The binder covers a surface made up of a helix and the neighboring loops of a response regulatory domain-containing protein from Mesotoga. Hydrophobic side chains run through this patch, with polar and charged groups among and around them. Every structure and outcome here is computed, and none comes from a binding measurement.

Target sequence: MKILIVEDEKNIVLSLKLMLEKMGHDVVCTRSGVEALEISRKISPDLVLLDIVLPGMDGFLVCQAMRKESDTSKTPIIFISALSREEDIKKAFNAGANEYIVKPFTPEKIRETVEKWL

Starting binder, a 69-residue minibinder: DEERRRREEVIELVLEAKYYEQVPMTELERRLYDNPDLTERERRRIRRRMEELRQMFDAFLEQYRDYLQ

Co-folded model of the target and the binder:
């Protein structure tokens, strides 16, 4: 399966990439919300892991934009974020997210969540 | 086979160590986001601490560079 990681923190990207490649997935990474939209149109990922706090375009806007495009409107989107307030979580689901993982995360949480939506 | 097993052990070690780095990093991220009244000096101090954590983890990773590529 092809998974897009949208995350600005390089050590989080490394951890996710190691976990997902061990599971046999192909991983594409970007640090930019705008670039994430361009990449998602080009590669049609099977699942997206998305941070909220990104340079330029925030993750809520990325999620909303993907839901409005027919090619990505049904793609599973999982937020992974340090933000744990109920209002942030609710805003993510209102934007069209399928799941929300609060940092810190474990390999087991990532595996379980990814397997649920693939 | 033995190289594959060693690489898997290194990946597990790195992921465990990353969790311990993730905890303080996440707390610092929350402080920045949840406190809009912080001064710019306070924000710089928090971001400097986050960079210190990144550098400590990068130093840890250096000894395993060949296994992670």
């Amino acid at each position: 399966m092809k998974i897009l990681i949208v995350e600005d923190e390089k050590n989080i990207v490394l951890s996710l990439k190691l976990m997902l490649e061990k599971m046999g997935h192909d991983v594409v990474c970007t640090r930019s919300g705008v670039e994430a939209l361009e990449i998602s149109r080009k590669i049609s990922p099977d699942l997206v892991l998305l941070d909220i706090v990104l340079p330029g375009m925030d993750g809520f806007l990325v999620c909303q934009a993907m839901r409005k495009e027919s090619d990505t409107s049904k793609t599973p989107i999982i937020f992974i974020s340090a933000l744990s307030r109920e209002e942030d979580i609710k805003k993510a689901f209102n934007a069209g997210a399928n799941e929300y993982i609060v940092k810190p995360f474990t390999p087991e949480k990532i595996r379980e969540t990814v397997e649920k939506w693939l | 086979d033995e190289e594959r097993r060693r690489r898997e052990e290194v990946i597990e070690l790195v992921l465990e160590a990353k969790y311990y780095e993730q905890v303080p990093m996440t707390e610092l991220e929350r402080r920045l986001y949840d406190n809009p009244d912080l001064t710019e000096r306070e924000r710089r101090r928090i971001r400097r601490r986050m960079e210190e954590l990144r550098q400590m983890f990068d130093a840890f990773l250096e000894q395993y560079r060949d296994y992670l590529q």

The binder's first helix makes most of the contacts, running from the target's Leu18 and Lys22, past the Lys103 to Thr106 loop, to the Ala82 to Arg85 loop. Its second helix meets the target's Glu9, Lys10, Asn11, Leu14 and Leu18. Each step makes replacements in the incumbent, the best design so far, and is compared with it.

## Step 1: D34Y

The predicted effect of D34Y is strongly positive. In the binder's first helix, Asp34 only rests against the target's Arg85. Tyr34 lies against Leu83, Arg85 and Asp88, and hydrogen-bonds to Asp88 and the backbone of Ser84 and Arg85. A long ring with a polar tip seems to suit this loop, outweighing the lost salt bridge between binder Glu29 and target Lys103. The variant becomes the incumbent.

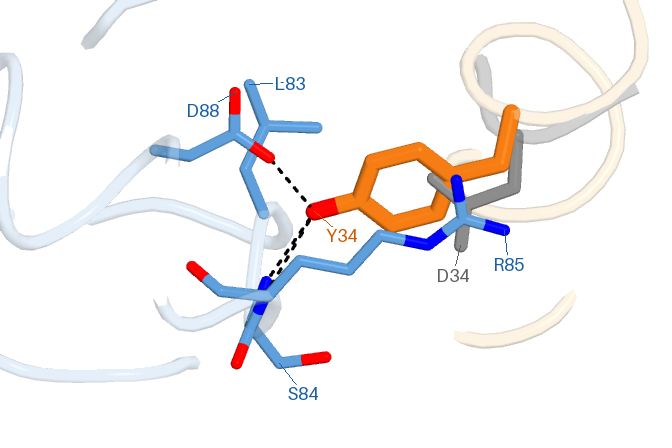
D34Y beside target Leu83, Ser84, Arg85 and Asp88, with the old side chain gray, the new one orange and target residues blue. Dashes in these pictures mark polar contacts in a single prediction; the text follows the consensus of the predictions, so the two can differ.

## Step 2: E12D/Q22W

E12D/Q22W is strongly disfavored by the calculation. The binder's Asp12 keeps the salt bridge to target Lys22. Trp22 retains Gln22's contacts with the target's Ile12, Pro104 and Phe105 and adds Ser15 and Met19, but gives up a hydrogen bond to the Phe105 backbone. That lost bond and the added bulk are plausible causes, though the replacements are not separated here.

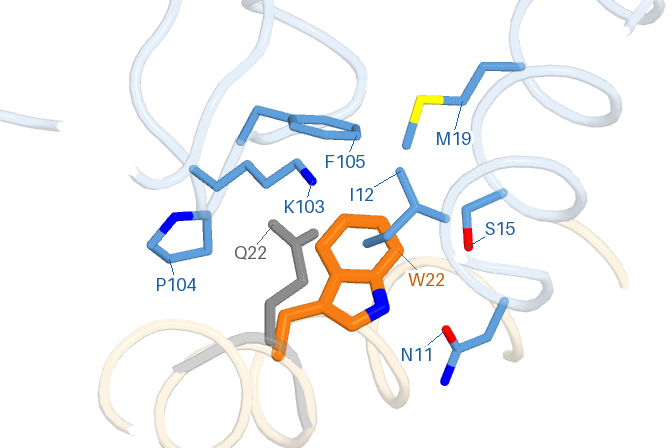
Q22W among target residues including Ile12, Ser15, Met19, Pro104 and Phe105.

## Step 3: F57T

F57T is expected to hurt. Phe57, in the binder's second helix, leans on the target's Asn11, which the smaller threonine only grazes. Binder Leu15 and Tyr19 also lose touch with target Pro107 and Thr106, so the ring may help seat the first helix too.

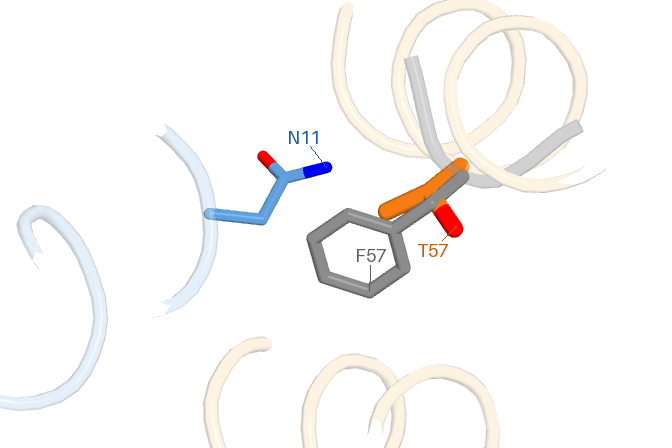
F57T next to target Asn11.

## Step 4: L15V

The calculation disfavors L15V. The binder's Leu15 spans the target's Ser15, Leu18, Met19 and Pro107, whereas the shorter valine reaches just Met19 and Pro107. Binder Lys18 picks up contact with Ser15, but in this setting that apparently does not make up for the lost coverage.

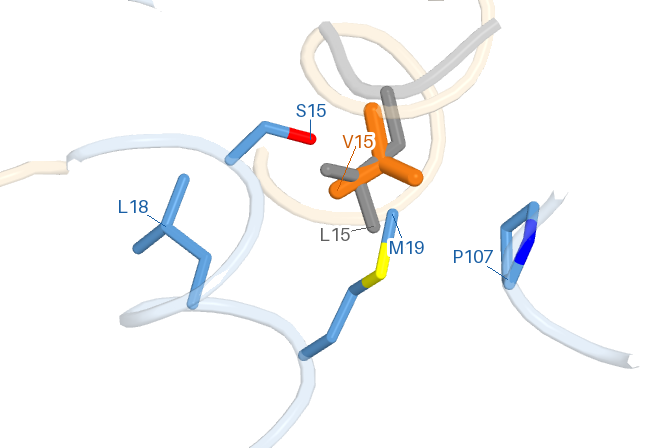
L15V facing target Ser15, Leu18, Met19 and Pro107.

## Step 5: R30I

R30I is predicted to be harmful. In the incumbent, binder Arg30 lies against the target's Ala82 and hydrogen-bonds to Ser84 and the backbone of Ala82 and Lys103. Isoleucine keeps the Ala82 contact but has no side-chain donor, which suggests that the polar links between the target's loops matter.

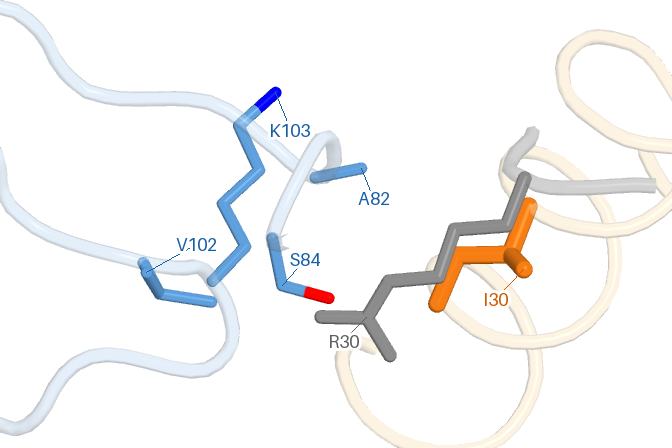
R30I with target Ala82, Ser84, Val102 and Lys103.

## Step 6: Q22I/L61S

For Q22I/L61S, the predicted effect is strongly negative. Binder Ile22 still meets the target's Ile12, Pro104 and Phe105, but cannot hydrogen-bond to the Phe105 backbone. In the second helix, Ser61 loses Leu61's contact with target Leu14. Either change could contribute, although losing the Phe105 bond is a feature shared with step 2.

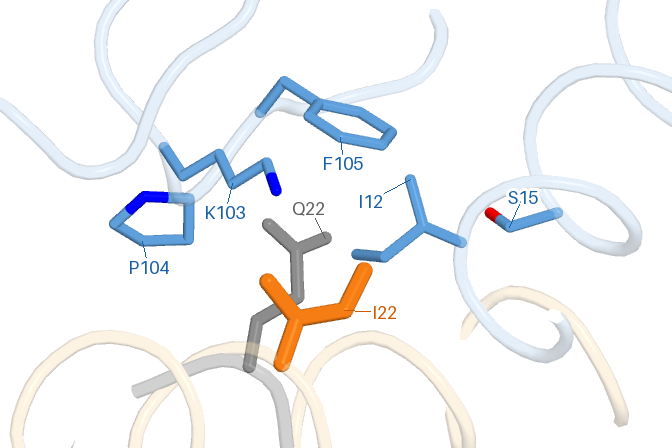
Q22I near target Ile12, Ser15, Lys103, Pro104 and Phe105.

## Step 7: R30D/Y33L

R30D/Y33L is expected to hurt badly. The calculation cannot place this variant reliably, so its contacts are unknown. The replacements remove binder Arg30's hydrogen-bond donors and the Tyr33 ring that covers target Val53 and Leu83. Aspartate is a poor partner for backbone carbonyls, but the blame cannot be divided between the two changes.

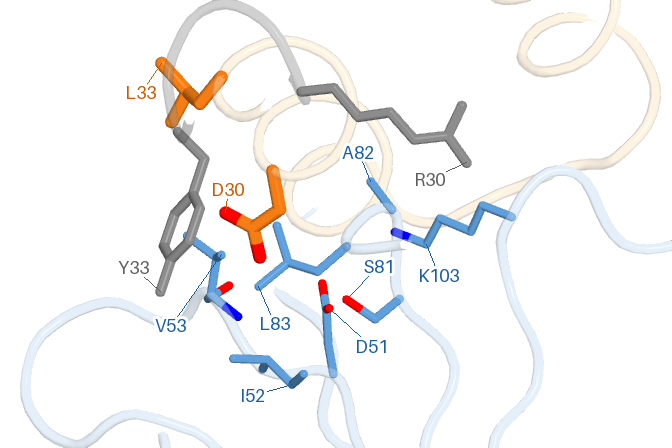
R30D/Y33L, with the variant laid onto the earlier design's pose, near target Val53, Ala82, Leu83 and Lys103.

## Step 8: Y33H

Y33H is predicted to be very harmful. Again, no trustworthy binding arrangement emerges. Histidine is smaller and more polar than the binder's Tyr33 and might cover target Val53 and Leu83 less well, but there are no new contacts to explain so large an effect.

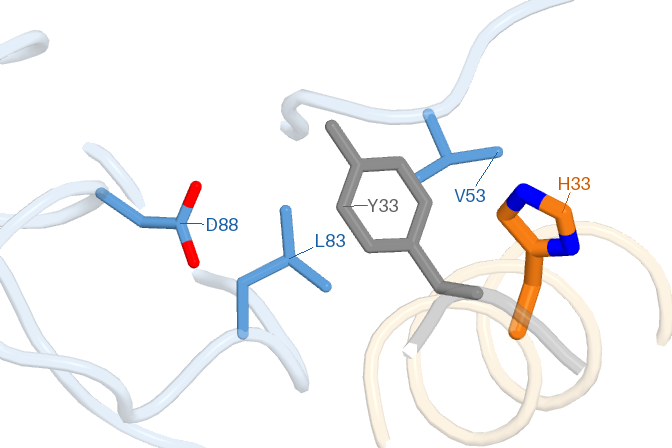
Y33H, with the variant laid onto the earlier design's pose, near target Val53, Leu83 and Asp88.

## Step 9: L15V/K18N

L15V/K18N is favored by the calculation. Binder Val15 again touches only the target's Met19 and Pro107. Where Lys18 rested on target Asn11 and Ile12, Asn18 sits against Ser15 and hydrogen-bonds to it and to the Asn11 backbone. Binder Val14 now meets target Leu18, and binder Glu21 bonds to Asn11 as Asp58 lets go of it.

Since L15V alone is disfavored, the short amide of Asn18 appears to make the difference, though it may need valine beside it. Both replacements join Tyr34 in the new incumbent.

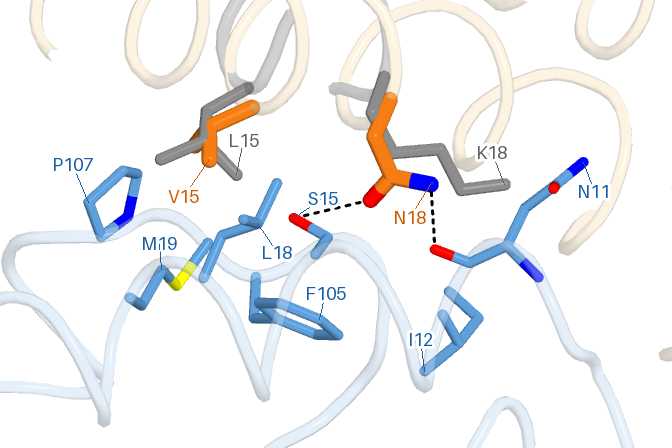
L15V/K18N opposite target residues including Asn11, Ile12, Ser15, Leu18, Met19 and Pro107.

## Step 10: E12L

The predicted effect of E12L is large and negative. The binder's Glu12 forms a salt bridge with target Lys22, while Leu12 finds no lasting partner. Charge pairing at this end of the interface appears to be important.

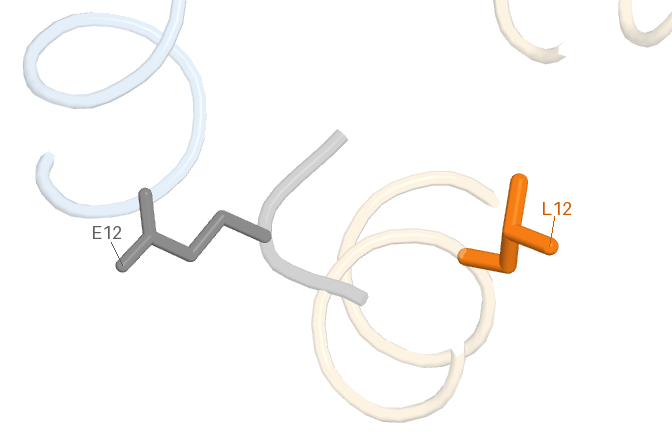
E12L, with the old binder laid onto the new pose and no target residue close enough to draw.

## Step 11: E12D

E12D is predicted to be harmless, with no clear gain, so the incumbent stays. Binder Asp12 preserves the salt bridge to target Lys22, suggesting that charge counts for more than length. This also makes Q22W the likelier culprit in step 2, although the incumbent has since changed.

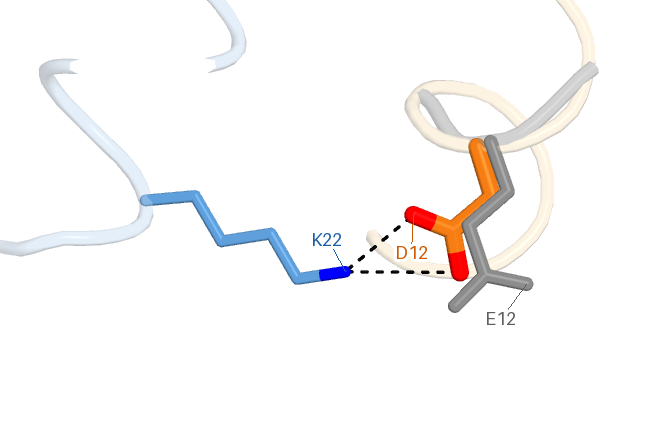
E12D beside target Lys22.

## Step 12: Y19F/T26I

The calculation disfavors Y19F/T26I. Binder Phe19 keeps the tyrosine's contacts with target Pro104, Phe105 and Thr106, and Ile26 adds Pro104 to Thr26's contacts with Ala82 and Lys103. Elsewhere, however, the hydrogen bonds from binder Asn18 to target Ser15 and from binder Glu21 to target Asn11 disappear. A subtle reseating of the helix may be responsible, and either replacement could cause it.

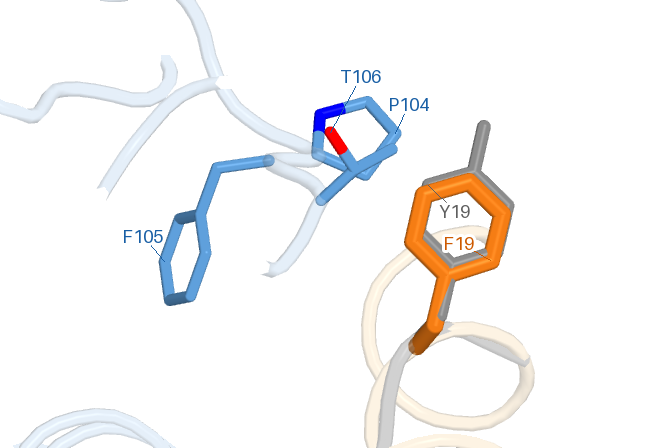
Y19F against target Pro104, Phe105 and Thr106.

## Step 13: N18W

N18W is expected to do substantial harm. Binder Trp18 loses the asparagine's hydrogen bonds to target Asn11 and Ser15 and makes no persistent contact of its own. The whole binder shifts, and its Arg30 no longer bonds to target Ser84. The site probably lacks room for so bulky a ring.

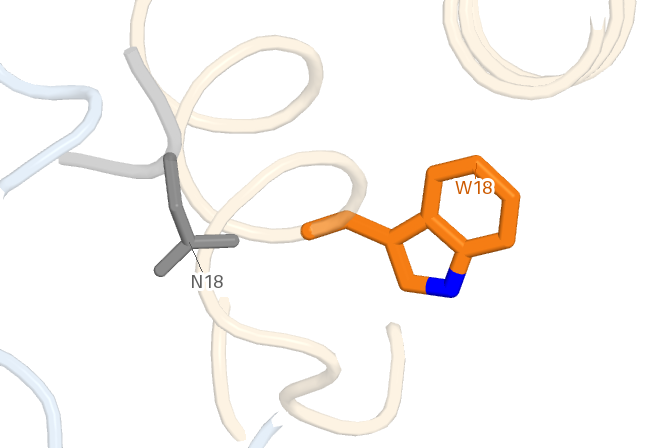
N18W, with the old binder laid onto the new pose and no target residue near enough to show.

## Step 14: E21Q

The predicted effect of E21Q is neutral, and it is not kept. Binder Glu21 touches and hydrogen-bonds to target Asn11, while Gln21 merely brushes it. That bond looks dispensable, perhaps offset by new contacts of binder Val15 with target Leu18 and binder Arg54 with target Glu9.

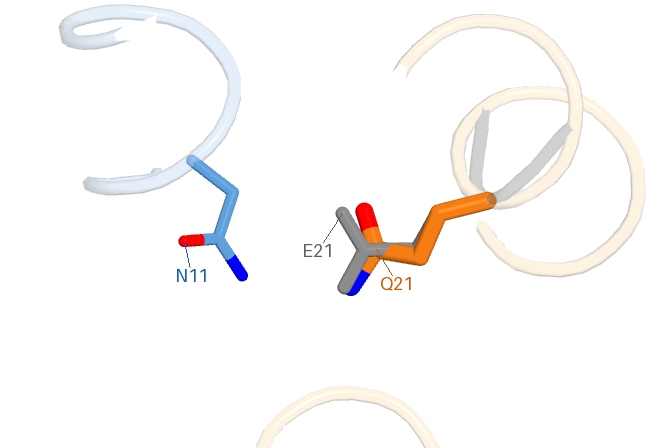
E21Q near target Asn11.

## Step 15: Y33H/E62A

Y33H/E62A is neither favored nor disfavored by the calculation, and the incumbent stands. Binder His33 keeps the contact with target Leu83 but loses Val53. Position 62, in the second helix, does not engage the target before or after. The contrast with step 8 could reflect E62A or the Val15 and Asn18 acquired since.

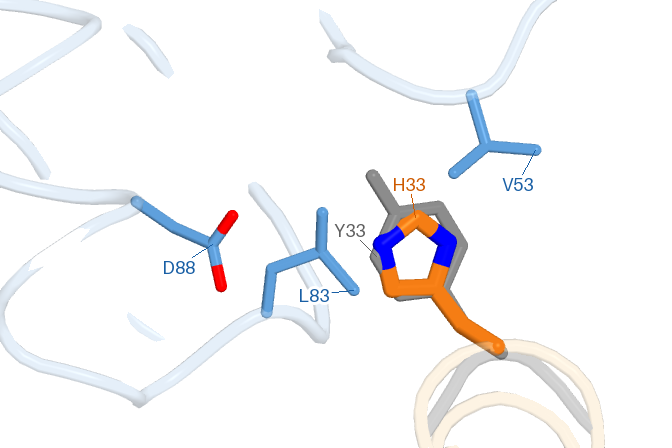
Y33H with target Val53, Leu83 and Asp88.

## Step 16: R45E/L61A

R45E/L61A is expected neither to help nor to hurt, and is not carried forward. Binder position 45 makes no regular target contact with either charge. Ala61 loses target Leu14, but binder Phe57 takes up contact with it, possibly compensating. This tolerance points tentatively to Q22I in step 6, though serine and alanine need not behave alike.

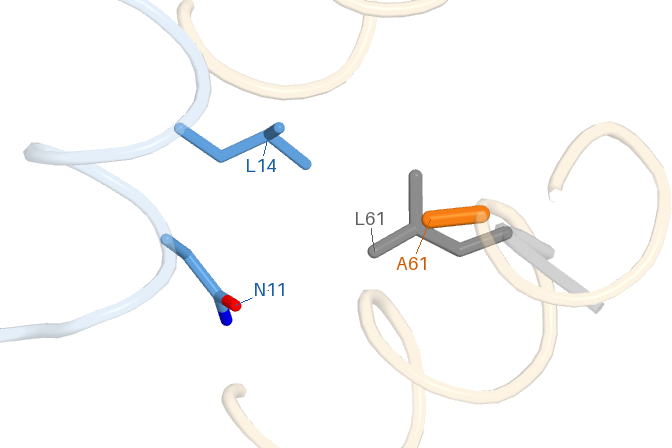
L61A near target Asn11 and Leu14.

## Step 17: V15M/R30Y

For V15M/R30Y, the predicted effect is negative. Binder Met15 touches the same target residues as valine, Met19 and Pro107. Tyr30 trades the arginine's links to target Ala82, Ser84 and Lys103 for a hydrogen bond to Arg85. Given step 5, losing those links is the likelier cause, though methionine is not tested alone.

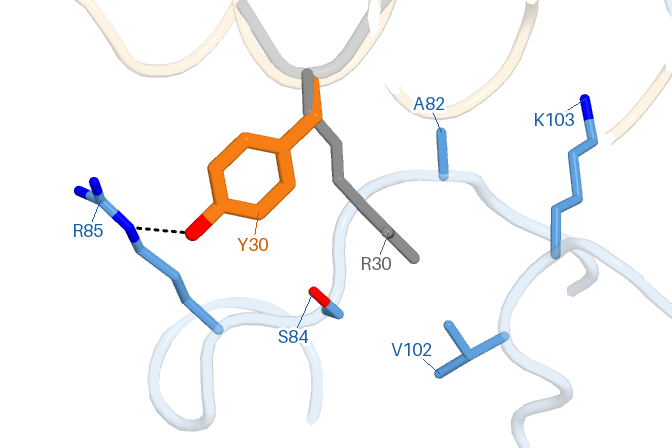
R30Y among target Ala82, Ser84, Arg85, Val102 and Lys103.

## Step 18: V15Q/T26I

V15Q/T26I is predicted to be harmful. Binder Gln15 keeps target Met19, loses Pro107 and hydrogen-bonds to Ser15, while Ile26 again adds Pro104. The binder's Asn18 loses its bond to Ser15, and its Glu12 loses the salt bridge to target Lys22. Glutamine may compete for Ser15, but that bond also vanishes in step 12, so T26I is a suspect too.

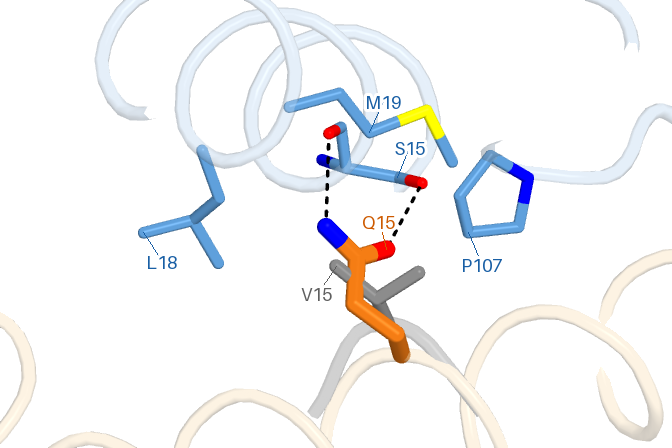
V15Q facing target Ser15, Leu18, Met19 and Pro107.

## Step 19: Y33H

Y33H alone is now predicted to be harmless, without improving on the incumbent. As in step 15, binder His33 touches target Leu83 but not Val53, so E62A is not needed for the tolerance. Val15 and Asn18 may secure the binder enough to absorb a change that it cannot in step 8, though the local contacts do not settle this.

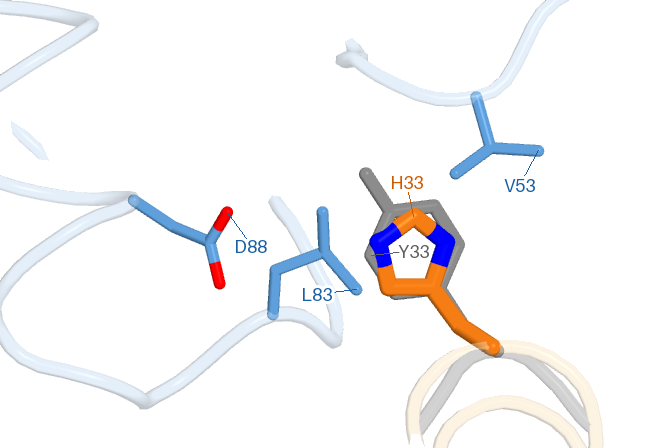
Y33H alongside target Val53, Leu83 and Asp88.

## The resulting design

The best design carries L15V/K18N/D34Y. The calculation strongly favors it over the start and models its interface with confidence.

Final binder: DEERRRREEVIELVVEANYYEQVPMTELERRLYYNPDLTERERRRIRRRMEELRQMFDAFLEQYRDYLQ

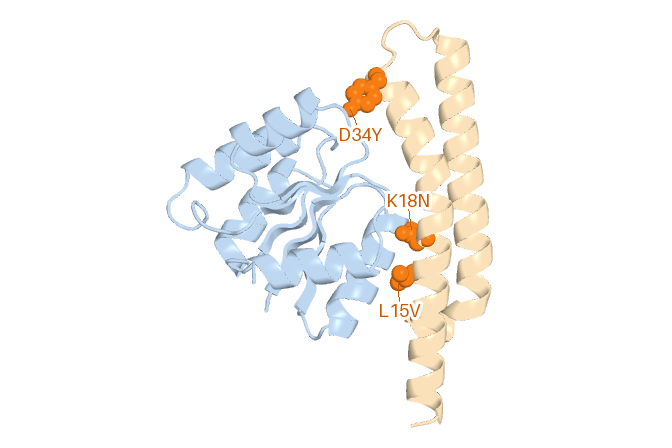
The whole final complex, with the target pale blue, the binder pale orange and side chains that differ from the start as orange spheres.

## What this target wants

The predictions favor a helix with well-placed hydrogen bonds along its length. At the target's Ala82 to Asp88 region, they favor tyrosine at binder position 34, which both covers the loop and bonds to it, and arginine at 30, which also reaches the Lys103 backbone. In the middle, they favor glutamine at 22 for the Phe105 backbone, although it is only ever replaced alongside another residue. Against the target's helix, they favor a compact asparagine at 18 for Asn11 and Ser15, paired with valine at 15 for Met19 and Pro107, and either acidic residue at 12 for Lys22.

Phenylalanine at binder position 57 is preferred to threonine, and Tyr19 and Thr26 are best retained together. Tyrosine is the safer choice at 33, where histidine is tolerated only once Val15 and Asn18 are present. Positions 21, 45, 61 and 62 look more forgiving in that same setting.

The predictions argue against bulky rings at 18 and probably 22, against removing the charge at 12, and against trading polar bonds for hydrophobic contact. On this surface, touching more target residues does not by itself improve predicted binding.